# An antibody against a DksA C4-type domain protein

A tyrosine sat in a loop between two strands of the target, where both chains of the starting antibody reached it. Beside it lay a strand surface of mixed charged and aromatic side chains, and a helix lined with glutamates. The target was a DksA C4-type domain-containing protein from Comamonas aquatica, and the binder was an antibody Fv. Every structure and binding effect here came from computation, not experiment.

Target sequence: MSAPLHPLLEDVQLECRNGWYNIVRVLCEQLQDQADRFGAPEPKVLEVKEKYGTLHFYANQCSQTQYALIELAEELSAHTCEVCGKAATLRRFGWLQTLCEEHAEDAGTC

Starting design: VH: EVQLVESGGGLVQPGGSLRLSCAASGFSVYLYGVHWVRQAPGKGLEWVAVIKPSSLLTAYADSVKGRFTISADTSKNTAYLQMNSLRAEDTAVYYCARDLYLSTGGLAYWGQGTLVTVSS VL: DIQMTQSPSSLSASVGDRVTITCRASQDIKFHLAWYQQKPGKAPKLLIYSATELQSGVPSRFSGSGSGTDFTLTISSLQPEDFATYYCQQDEDYPWTFGQGTKVEIK

Folding the sequences together gives this model.
């Protein structure tokens, strides 16, 4: 089994494509930094998934700043290709996906 | 302070149309999910629809699909529910409500409700 | 669609009683469940989100438990202001759905 992207994800499977892994890793680093240096709680990460074309990062026991960081990461996912991490737009192909031009063409749906 | 104010309810005949408004303050309608929930007299709660403009999300209950359209005007920070082909069973108090956080679920903020009566 | 079944549909209780309301989902919704309180003529009020998380401003006598398909709302010592109708609601998938409600009445 490969190591998690961050210790906060030790018991969590990422239910999204690799293109968002940098968003998730950086988010976890910032959540941990808030706990380590600013007295915020240690967050409990419950679920990380793609839902309706964007990242959904569910955590409990977060400060207001930690929730704002989560919200920023989720909004960034609407502009980041889920497959490859390049700039992207949210697209409706019968369901919502955030894909770059290349991967939208490869999907073959319109 | 988060506030939601519904308006536009009234009496309408079956087959008619009505547009409800949900004027929001204290948050961006562009960023948050705004939901409509209805309650028929003496009955329980029924979720109706959601819009989240930042993620192009719209979804509807099966009972209203094809007849109701949810929309938002972000410049006015207002969501709308266009109700067409109204039926007697659409009679209810209609609430608009907002999520607690962007993705957490749980409807933490509610308006006062607006009554829609569909009757001959 | 995910169906939510509450039990009981109504109950009578006295001030100070421990009250338990259950909610069952027709499929696994993990922790994606909320509880609401509603008094006549008022909008619902969020009590619990994510199955167990107490909303700000809600008294600690309210608690939520469970995961998966079976969930419980508990009021540890019923107060006069707690006589109301209670709803569970899943937020795992659209369409979101509510339970039928549980009316808590004064004995």
């Amino acid at each position: 089994m490969s190591a998690p992207l961050h210790p906060l994800l030790e018991d969590v499977q990422l239910e999204c494509r690799n293109g968002w892994y940098n968003i998730v890793r950086v988010l976890c680093e910032q959540l941990q930094d808030q706990a380590d240096r600013f007295g915020a709680p240690e967050p409990k990460v419950l679920e990380v998934k793609e839902k309706y074309g964007t990242l959904h990062f569910y955590a409990n026991q977060c400060s207001q700043t930690q929730y704002a960081l989560i919200e920023l990461a989720e909004e960034l996912s609407a502009h980041t290709c889920e497959v490859c991490g390049k700039a992207a737009t949210l697209r409706r192909f019968g369901w919502l996906q955030t894909l770059c031009e290349e991967h939208a063409e490869d999907a073959g749906t319109c | 302070e988060v506030q939601l104010v519904e308006s536009g309810g009234g009496l309408v005949q079956p087959g008619g149309s009505l547009r409800l408004s949900c004027a929001a303050s204290g948050f961006s309608v562009y960023l948050y999910g705004v939901h409509w929930v209805r309650q028929a007299p003496g009955k329980g709660l029924e979720w109706v629809a959601v819009i989240k403009p930042s993620s192009l999300l719209t979804a509807y209950a099966d009972s209203v699909k094809g007849r109701f359209t949810i929309s938002a005007d972000t410049s006015k920070n207002t969501a709308y529910l266009q109700m067409n082909s109204l039926r007697a069973e659409d009679t209810a108090v209609y609430y608009c409500a907002r999520d607690l956080y962007l993705s957490t679920g749980g409807l933490a903020y509610w308006g006062q409700g607006t009554l829609v009566t569909v009757s001959s | 669609d995910i169906q939510m079944t509450q039990s009981p549909s109504s109950l009578s209780a006295s001030v100070g009683d421990r009250v338990t309301i259950t909610c069952r989902a027709s499929q696994d919704i993990k922790f994606h469940l909320a509880w609401y309180q509603q008094k006549p003529g008022k909008a619902p009020k969020l009590l619990i989100y994510s199955a167990t998380e107490l909303q700000s401003g809600v008294p600690s006598r309210f608690s939520g438990s469970g995961s998966g398909t079976d969930f419980t709302l508990t009021i540890s010592s019923l107060q006069p202001e707690d006589f109301a109708t209670y709803y569970c609601q899943q937020d795992e998938d659209y369409p979101w759905t509510f339970g039928q409600g549980t009316k808590v009445e004064i004995k």

Binder residues carry HC or LC, for heavy or light chain, and are numbered sequentially along each chain. Residues without a prefix, such as that loop tyrosine, Tyr52, belong to the target.

## The light chain and the strands

We began with LC S50N, at a CDR-L2 serine that had no consistent contact with the target. Computed binding was essentially unchanged, so the starting design stayed. The asparagine hydrogen-bonded to Asn60, but an exposed hydrogen bond may do little more than replace one to water.

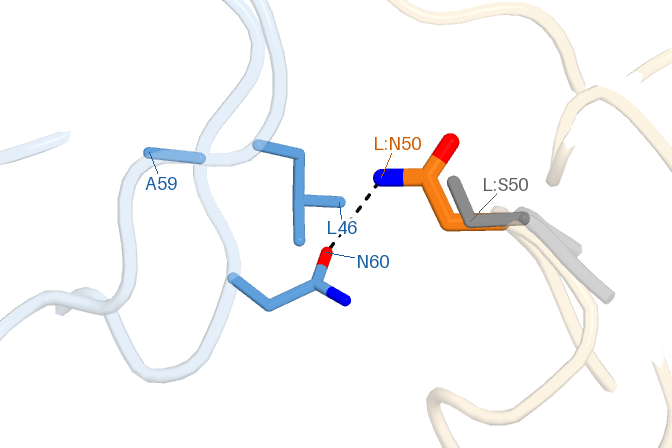
LC S50N is shown near Leu46, Ala59 and Asn60, with the old side chain gray, the new one orange and target residues blue. The close-ups each come from a single predicted structure, whose polar contacts are dashed; some don't hold up in repeat predictions, and the text doesn't count them.

The next step, LC D91E, lengthened a CDR-L3 aspartate that only grazed Lys51. It was expected neither to help nor to hurt, and was left behind. The glutamate also just grazed the lysine, so the extra reach apparently bought nothing.

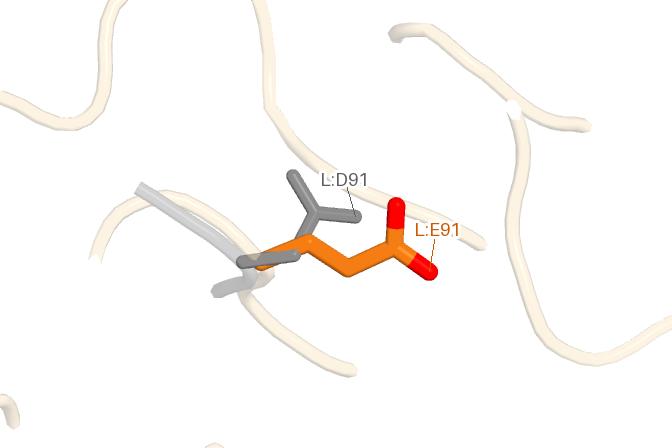
LC D91E is shown with no target residue close enough to be drawn.

## Across the helix and the strands

Then came HC L31H/Y101M with LC H32R/Y94F. HC Leu31 had brushed Glu75, and HC Tyr101 had rested on Tyr67. LC His32 had hydrogen-bonded to Glu47 and leaned on Tyr58, while LC Tyr94 had held Tyr52 through packing and a backbone hydrogen bond. Computed binding fell sharply. The variant could not be placed reliably, leaving no contacts to interpret and no single edit to blame.

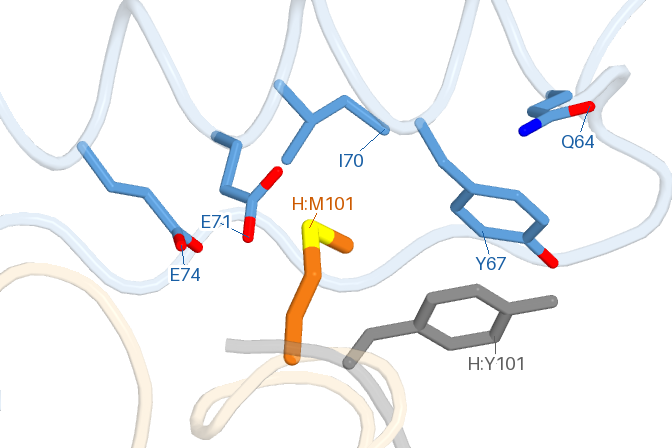
HC Y101M is shown near Tyr67, Ile70, Glu71 and Glu74.

HC S54Y replaced a CDR-H2 serine that lay at the very edge of contact with Glu75, Ala78 and Leu90. This edit was expected to help, and it gave us a new best design so far. The tyrosine settled against Thr54, Glu75 and Ala78. Its broad ring probably covered surface beside the helix that serine was too short to reach.

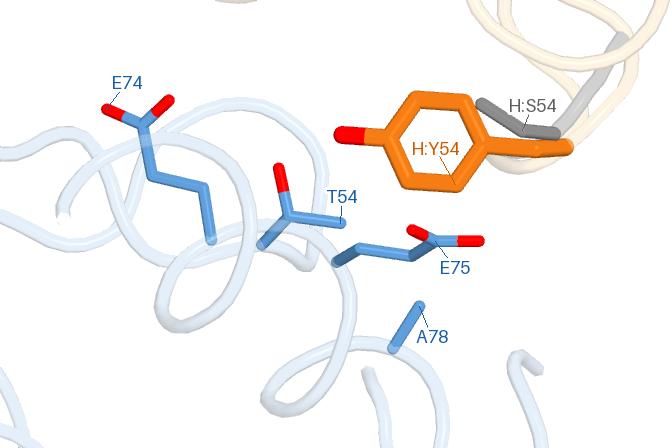
HC S54Y is shown with Thr54, Glu74, Glu75 and Ala78.

In CDR-L1, LC F31W enlarged a phenylalanine that lay across Leu46, Glu47 and Tyr58. Computed binding went down, and the phenylalanine stayed. Tryptophan kept Leu46 and Glu47 but lost Tyr58, suggesting that the larger ring fitted this strand surface less well.

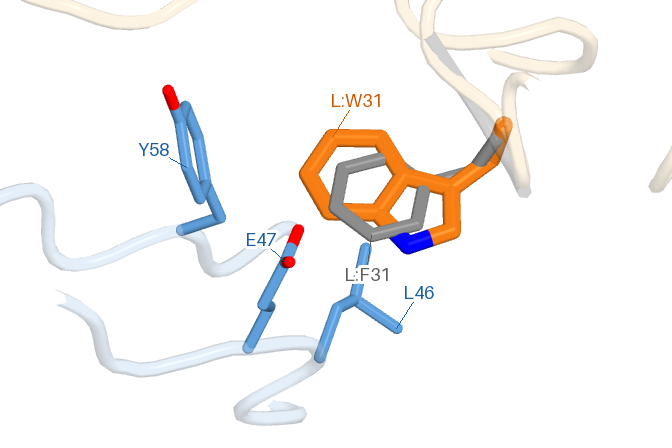
LC F31W is shown with Leu46, Glu47 and Tyr58.

The following step combined HC L31M/L56I with LC F31R/Y94W. HC Leu31 now rested on Glu75, and HC Leu56 met Leu90 and made a backbone hydrogen bond to Arg92. LC Phe31 covered its strand patch, and LC Tyr94 lay against Tyr52. The set was expected to hurt badly and was dropped. No dependable complex emerged, so the cause remained open.

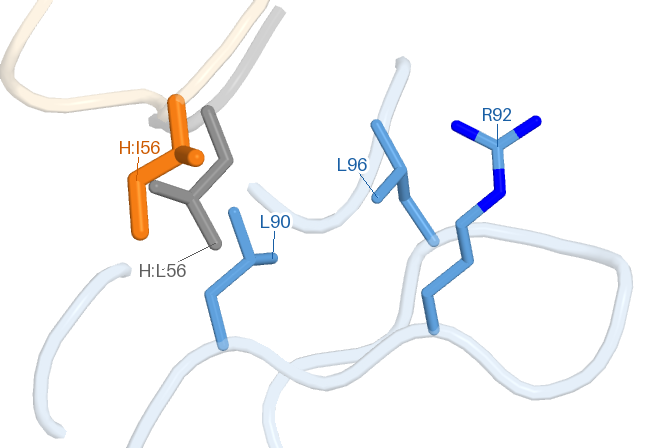
HC L56I is shown with Leu90, Arg92 and Leu96.

HC Y32H/S55V/Y101D came together with LC F31V. HC Tyr32 had touched and hydrogen-bonded to Glu71, and HC Ser55 had skimmed Thr54, Leu90 and Leu96. HC Tyr101 had covered Tyr67 and Glu71, and LC Phe31 still spanned Leu46, Glu47 and Tyr58. Computed binding dropped steeply, and the binder's position was again uncertain. An aspartate near Glu71 might have been repelled, but this step could not separate the edits.

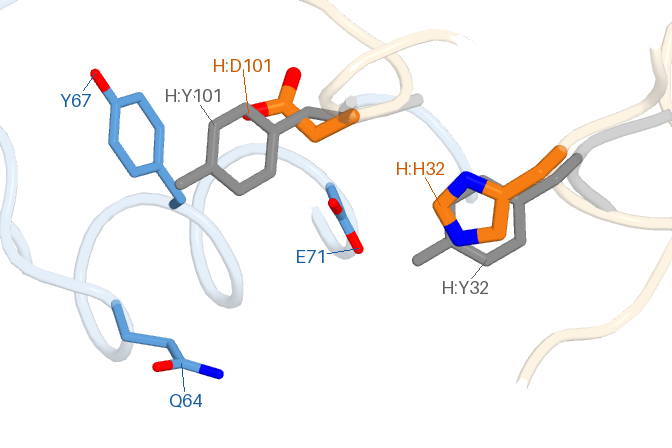
HC Y101D/Y32H is shown with Gln64, Tyr67 and Glu71.

## The heavy chain along the acidic helix

Next, HC Y32H was tried alone, replacing the CDR-H1 tyrosine that lay against Glu71 and hydrogen-bonded to it. Computed binding went up, and the edit joined HC S54Y in the best design so far. Histidine kept the hydrogen bond without the packing, while HC Ser103 gained contact with Tyr58. The smaller ring may have let CDR-H3 settle more comfortably. An edit from a poorly performing set could thus be favorable by itself.

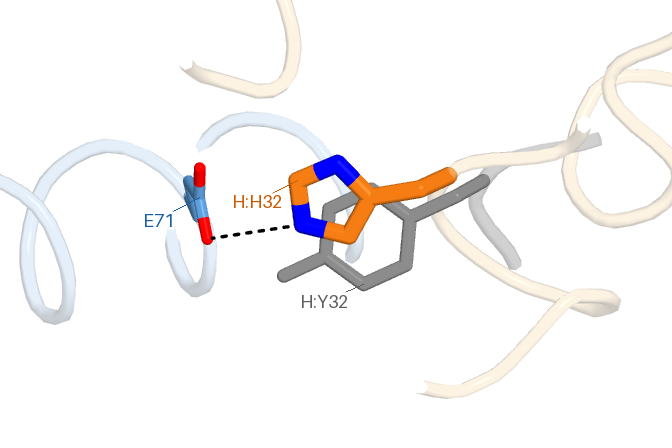
HC Y32H is shown beside Glu71.

We moved on to HC Y54S/L102S/T104Q with LC H32F. HC Tyr54 had covered Thr54, Glu75 and Ala78, and HC Leu102 had held Glu71 by packing and a backbone hydrogen bond. HC Thr104 had brushed Tyr58 and Ala59, and LC His32 had engaged Glu47 and Tyr58. Together the edits were expected to hurt, and none was kept.

HC Ser54 hydrogen-bonded to Glu75, HC Ser102 retained the Glu71 contacts, and HC Gln104 bonded to the Ala59 backbone. LC Phe32 kept Tyr58 but could not hydrogen-bond to Glu47. Even a new salt bridge from HC Lys52 to Glu75 did not offset the losses, which plausibly included undoing the earlier tyrosine gain.

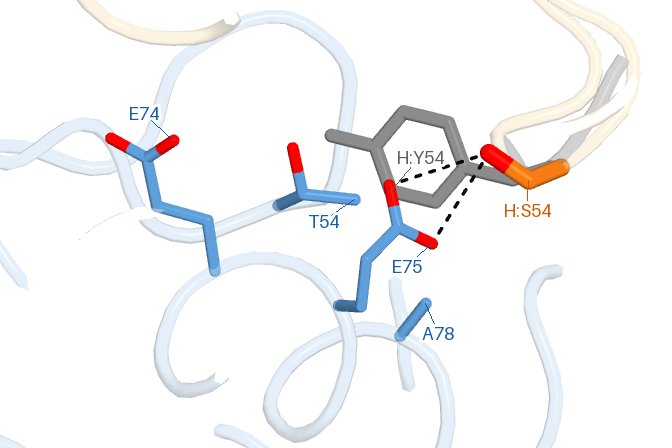
HC Y54S is shown with Thr54, Glu74, Glu75 and Ala78.

Another step joined HC L56K/Y101E/S103N to LC K30W. HC Leu56 had engaged Leu90 and Arg92, and HC Tyr101 had met Tyr67. HC Ser103 had touched His56 and Tyr58 and hydrogen-bonded to Glu74. LC Lys30 had formed a salt bridge with Glu47, although it sat near Lys49. Down went computed binding, by a wide margin, and no trustworthy arrangement was found. Lysine near Arg92, glutamate near the acidic helix and the removed salt bridge were all possible causes.

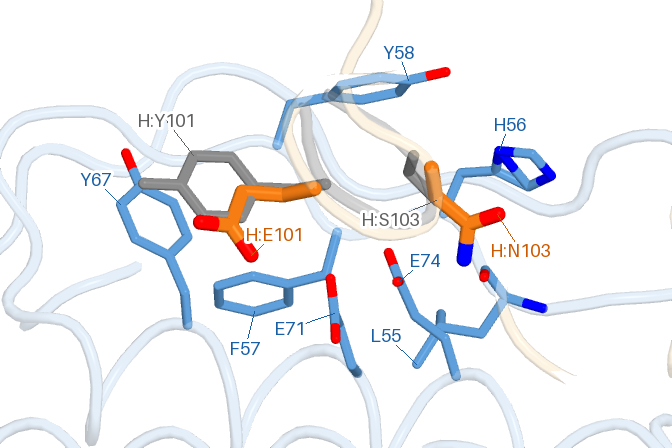
HC S103N/Y101E is shown laid onto the earlier design's pose, near His56, Tyr58, Tyr67, Glu71 and Glu74.

HC L102S then isolated the CDR-H3 leucine that pressed against Glu71 and bonded to it through the backbone. The edit was expected to hurt, so leucine stayed. Serine preserved those contacts and added a hydrogen bond to Glu74, but HC Tyr54 lost touch with Thr54. Leucine's nonpolar bulk was probably worth more than the added bond.

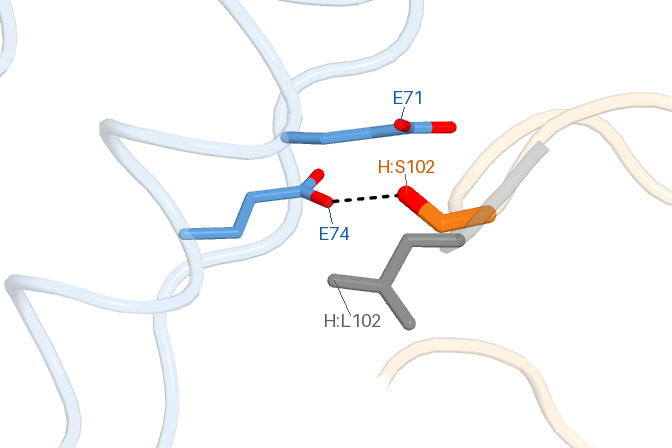
HC L102S is shown with Glu71 and Glu74.

HC T104Q, also alone, extended the threonine that had only light contact with Tyr58 and Ala59. Computed binding held about level, and the edit was not adopted. Glutamine lay on Tyr58 and hydrogen-bonded to Asn60 and the Ala59 backbone, while HC Ser103 lost Tyr58. The gains and losses may simply have cancelled.

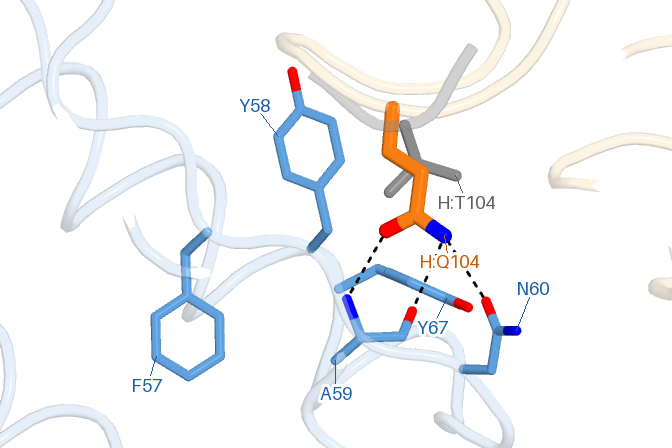
HC T104Q is shown with Tyr58, Ala59, Asn60 and Tyr67.

With HC Y30F/Y54N/S103R/T104S, the step stayed within one chain. HC Tyr30 had grazed Glu75, and HC Tyr54 had covered Thr54, Glu75 and Ala78. HC Ser103 had met His56, Tyr58 and Glu74, and HC Thr104 had skimmed Tyr58 and Ala59. The combination was expected to hurt greatly and was set aside.

HC Phe30 had no lasting contact, HC Asn54 made only a hydrogen bond to Glu75, and HC Ser104 just brushed Tyr58. HC Arg103 leaned on Glu74 without forming a salt bridge, and HC Leu102 lost its backbone bond to Glu71. The bulky arginine may have displaced CDR-H3, though it was never tested alone.

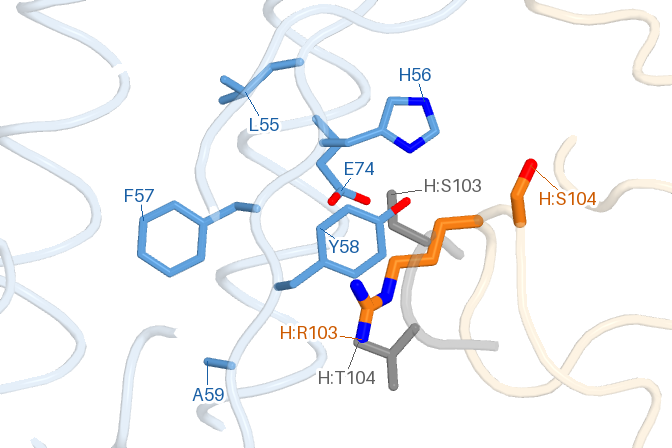
HC S103R/T104S is shown with His56, Tyr58, Ala59 and Glu74.

HC L31G removed the side chain that rested on Glu75. That lowered computed binding, and the leucine was retained. Glycine hardly reached Glu75, and although HC Leu102 picked up that contact, HC Tyr54 lost Thr54. Less packing and a more flexible loop were both plausible reasons.

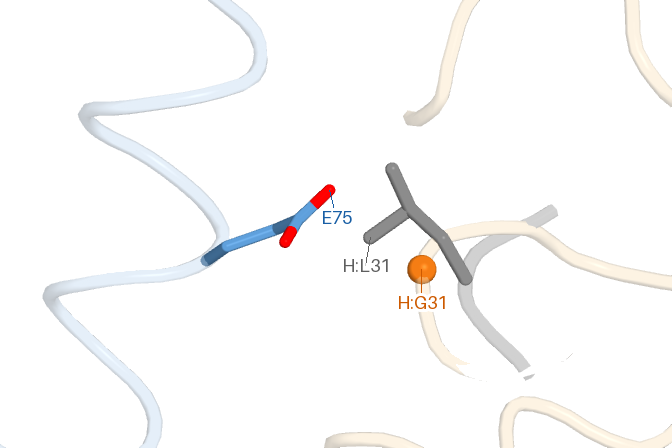
HC L31G is shown beside Glu75.

## CDR-H2 and the light-chain framework

HC S55F/L57I was paired with LC F31Q/Y49R. HC Ser55 had skimmed Tyr52, Thr54, Leu90 and Leu96, and HC Leu57 had rested on Tyr52. LC Phe31 had covered Leu46, Glu47 and Tyr58, while LC Tyr49, in the framework, had just reached Asn60 and Tyr67. Computed binding rose, and the whole set was carried forward.

HC Phe55 took over contact with Thr54 from HC Tyr54, which now hydrogen-bonded to His79 and the Glu75 backbone. HC Ile57 kept Tyr52, and HC Leu56 gained Leu96. LC Gln31 gave up Tyr58 but kept Leu46 and hydrogen-bonded to Glu47. LC Arg49 bonded to Asn60, Tyr67 and the Ala59 backbone, as LC Glu53 lost its bond to Asn60. Turning marginal contacts into firm ones likely contributed, but no edit could be credited individually.

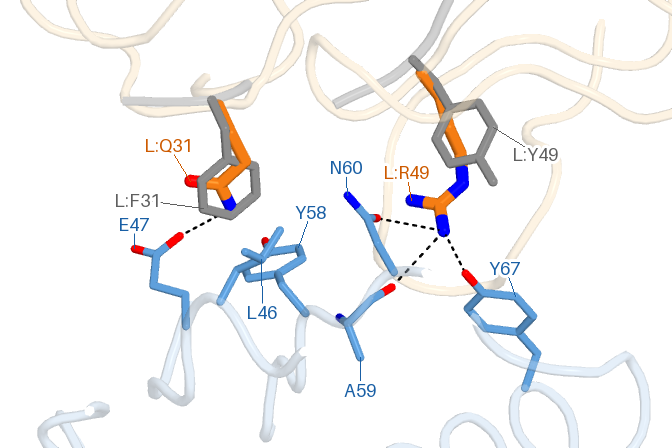
LC F31Q/Y49R is shown with Leu46, Glu47, Tyr58, Ala59, Asn60 and Tyr67.

## The whole interface

That variant was the best overall, carrying HC Y32H/S54Y/S55F/L57I and LC F31Q/Y49R. Its computed binding stood far above the start, and its interface was predicted with confidence.

Final design: VH: EVQLVESGGGLVQPGGSLRLSCAASGFSVYLHGVHWVRQAPGKGLEWVAVIKPYFLITAYADSVKGRFTISADTSKNTAYLQMNSLRAEDTAVYYCARDLYLSTGGLAYWGQGTLVTVSS VL: DIQMTQSPSSLSASVGDRVTITCRASQDIKQHLAWYQQKPGKAPKLLIRSATELQSGVPSRFSGSGSGTDFTLTISSLQPEDFATYYCQQDEDYPWTFGQGTKVEIK

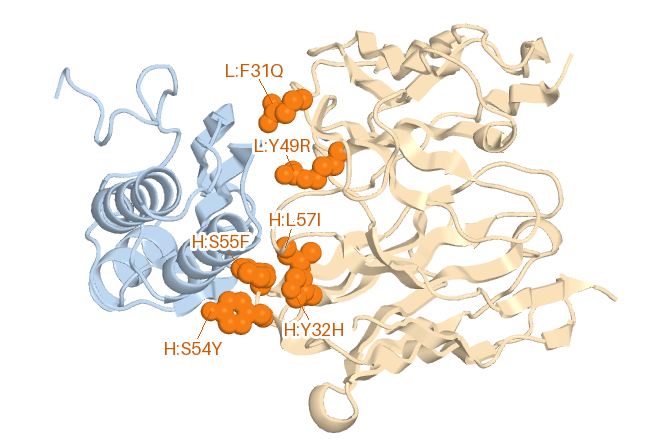
The final complex is shown with the target pale blue, the binder pale orange and side chains that differ from the start as orange spheres.

Along the acidic helix, the predictions favored side chains that covered surface: tyrosine at HC 54 and leucines at HC 31 and 102. They preferred histidine to tyrosine at HC 32, although its Glu71 bond was not evident in the final model. HC Tyr101 on Tyr67 and the small HC Ser103 at Glu74 looked worth preserving, though both were changed only in combinations.

Nonpolar side chains at HC 55 to 57 covered Thr54, Leu90, Leu96 and Tyr52, with LC Asp93 and LC Tyr94 also holding that loop tyrosine. The strands took complementary polar partners: LC Lys30, LC Gln31 and LC His32 for Glu47, LC Glu92 for Lys49 and Lys51, and LC Arg49 around Asn60.

The predictions argued against tryptophan at LC 31, against shrinking the side chains that covered the helix and, more tentatively, against acids at HC 101. An added hydrogen bond was no guarantee of better computed binding, especially when it came at the cost of nonpolar bulk.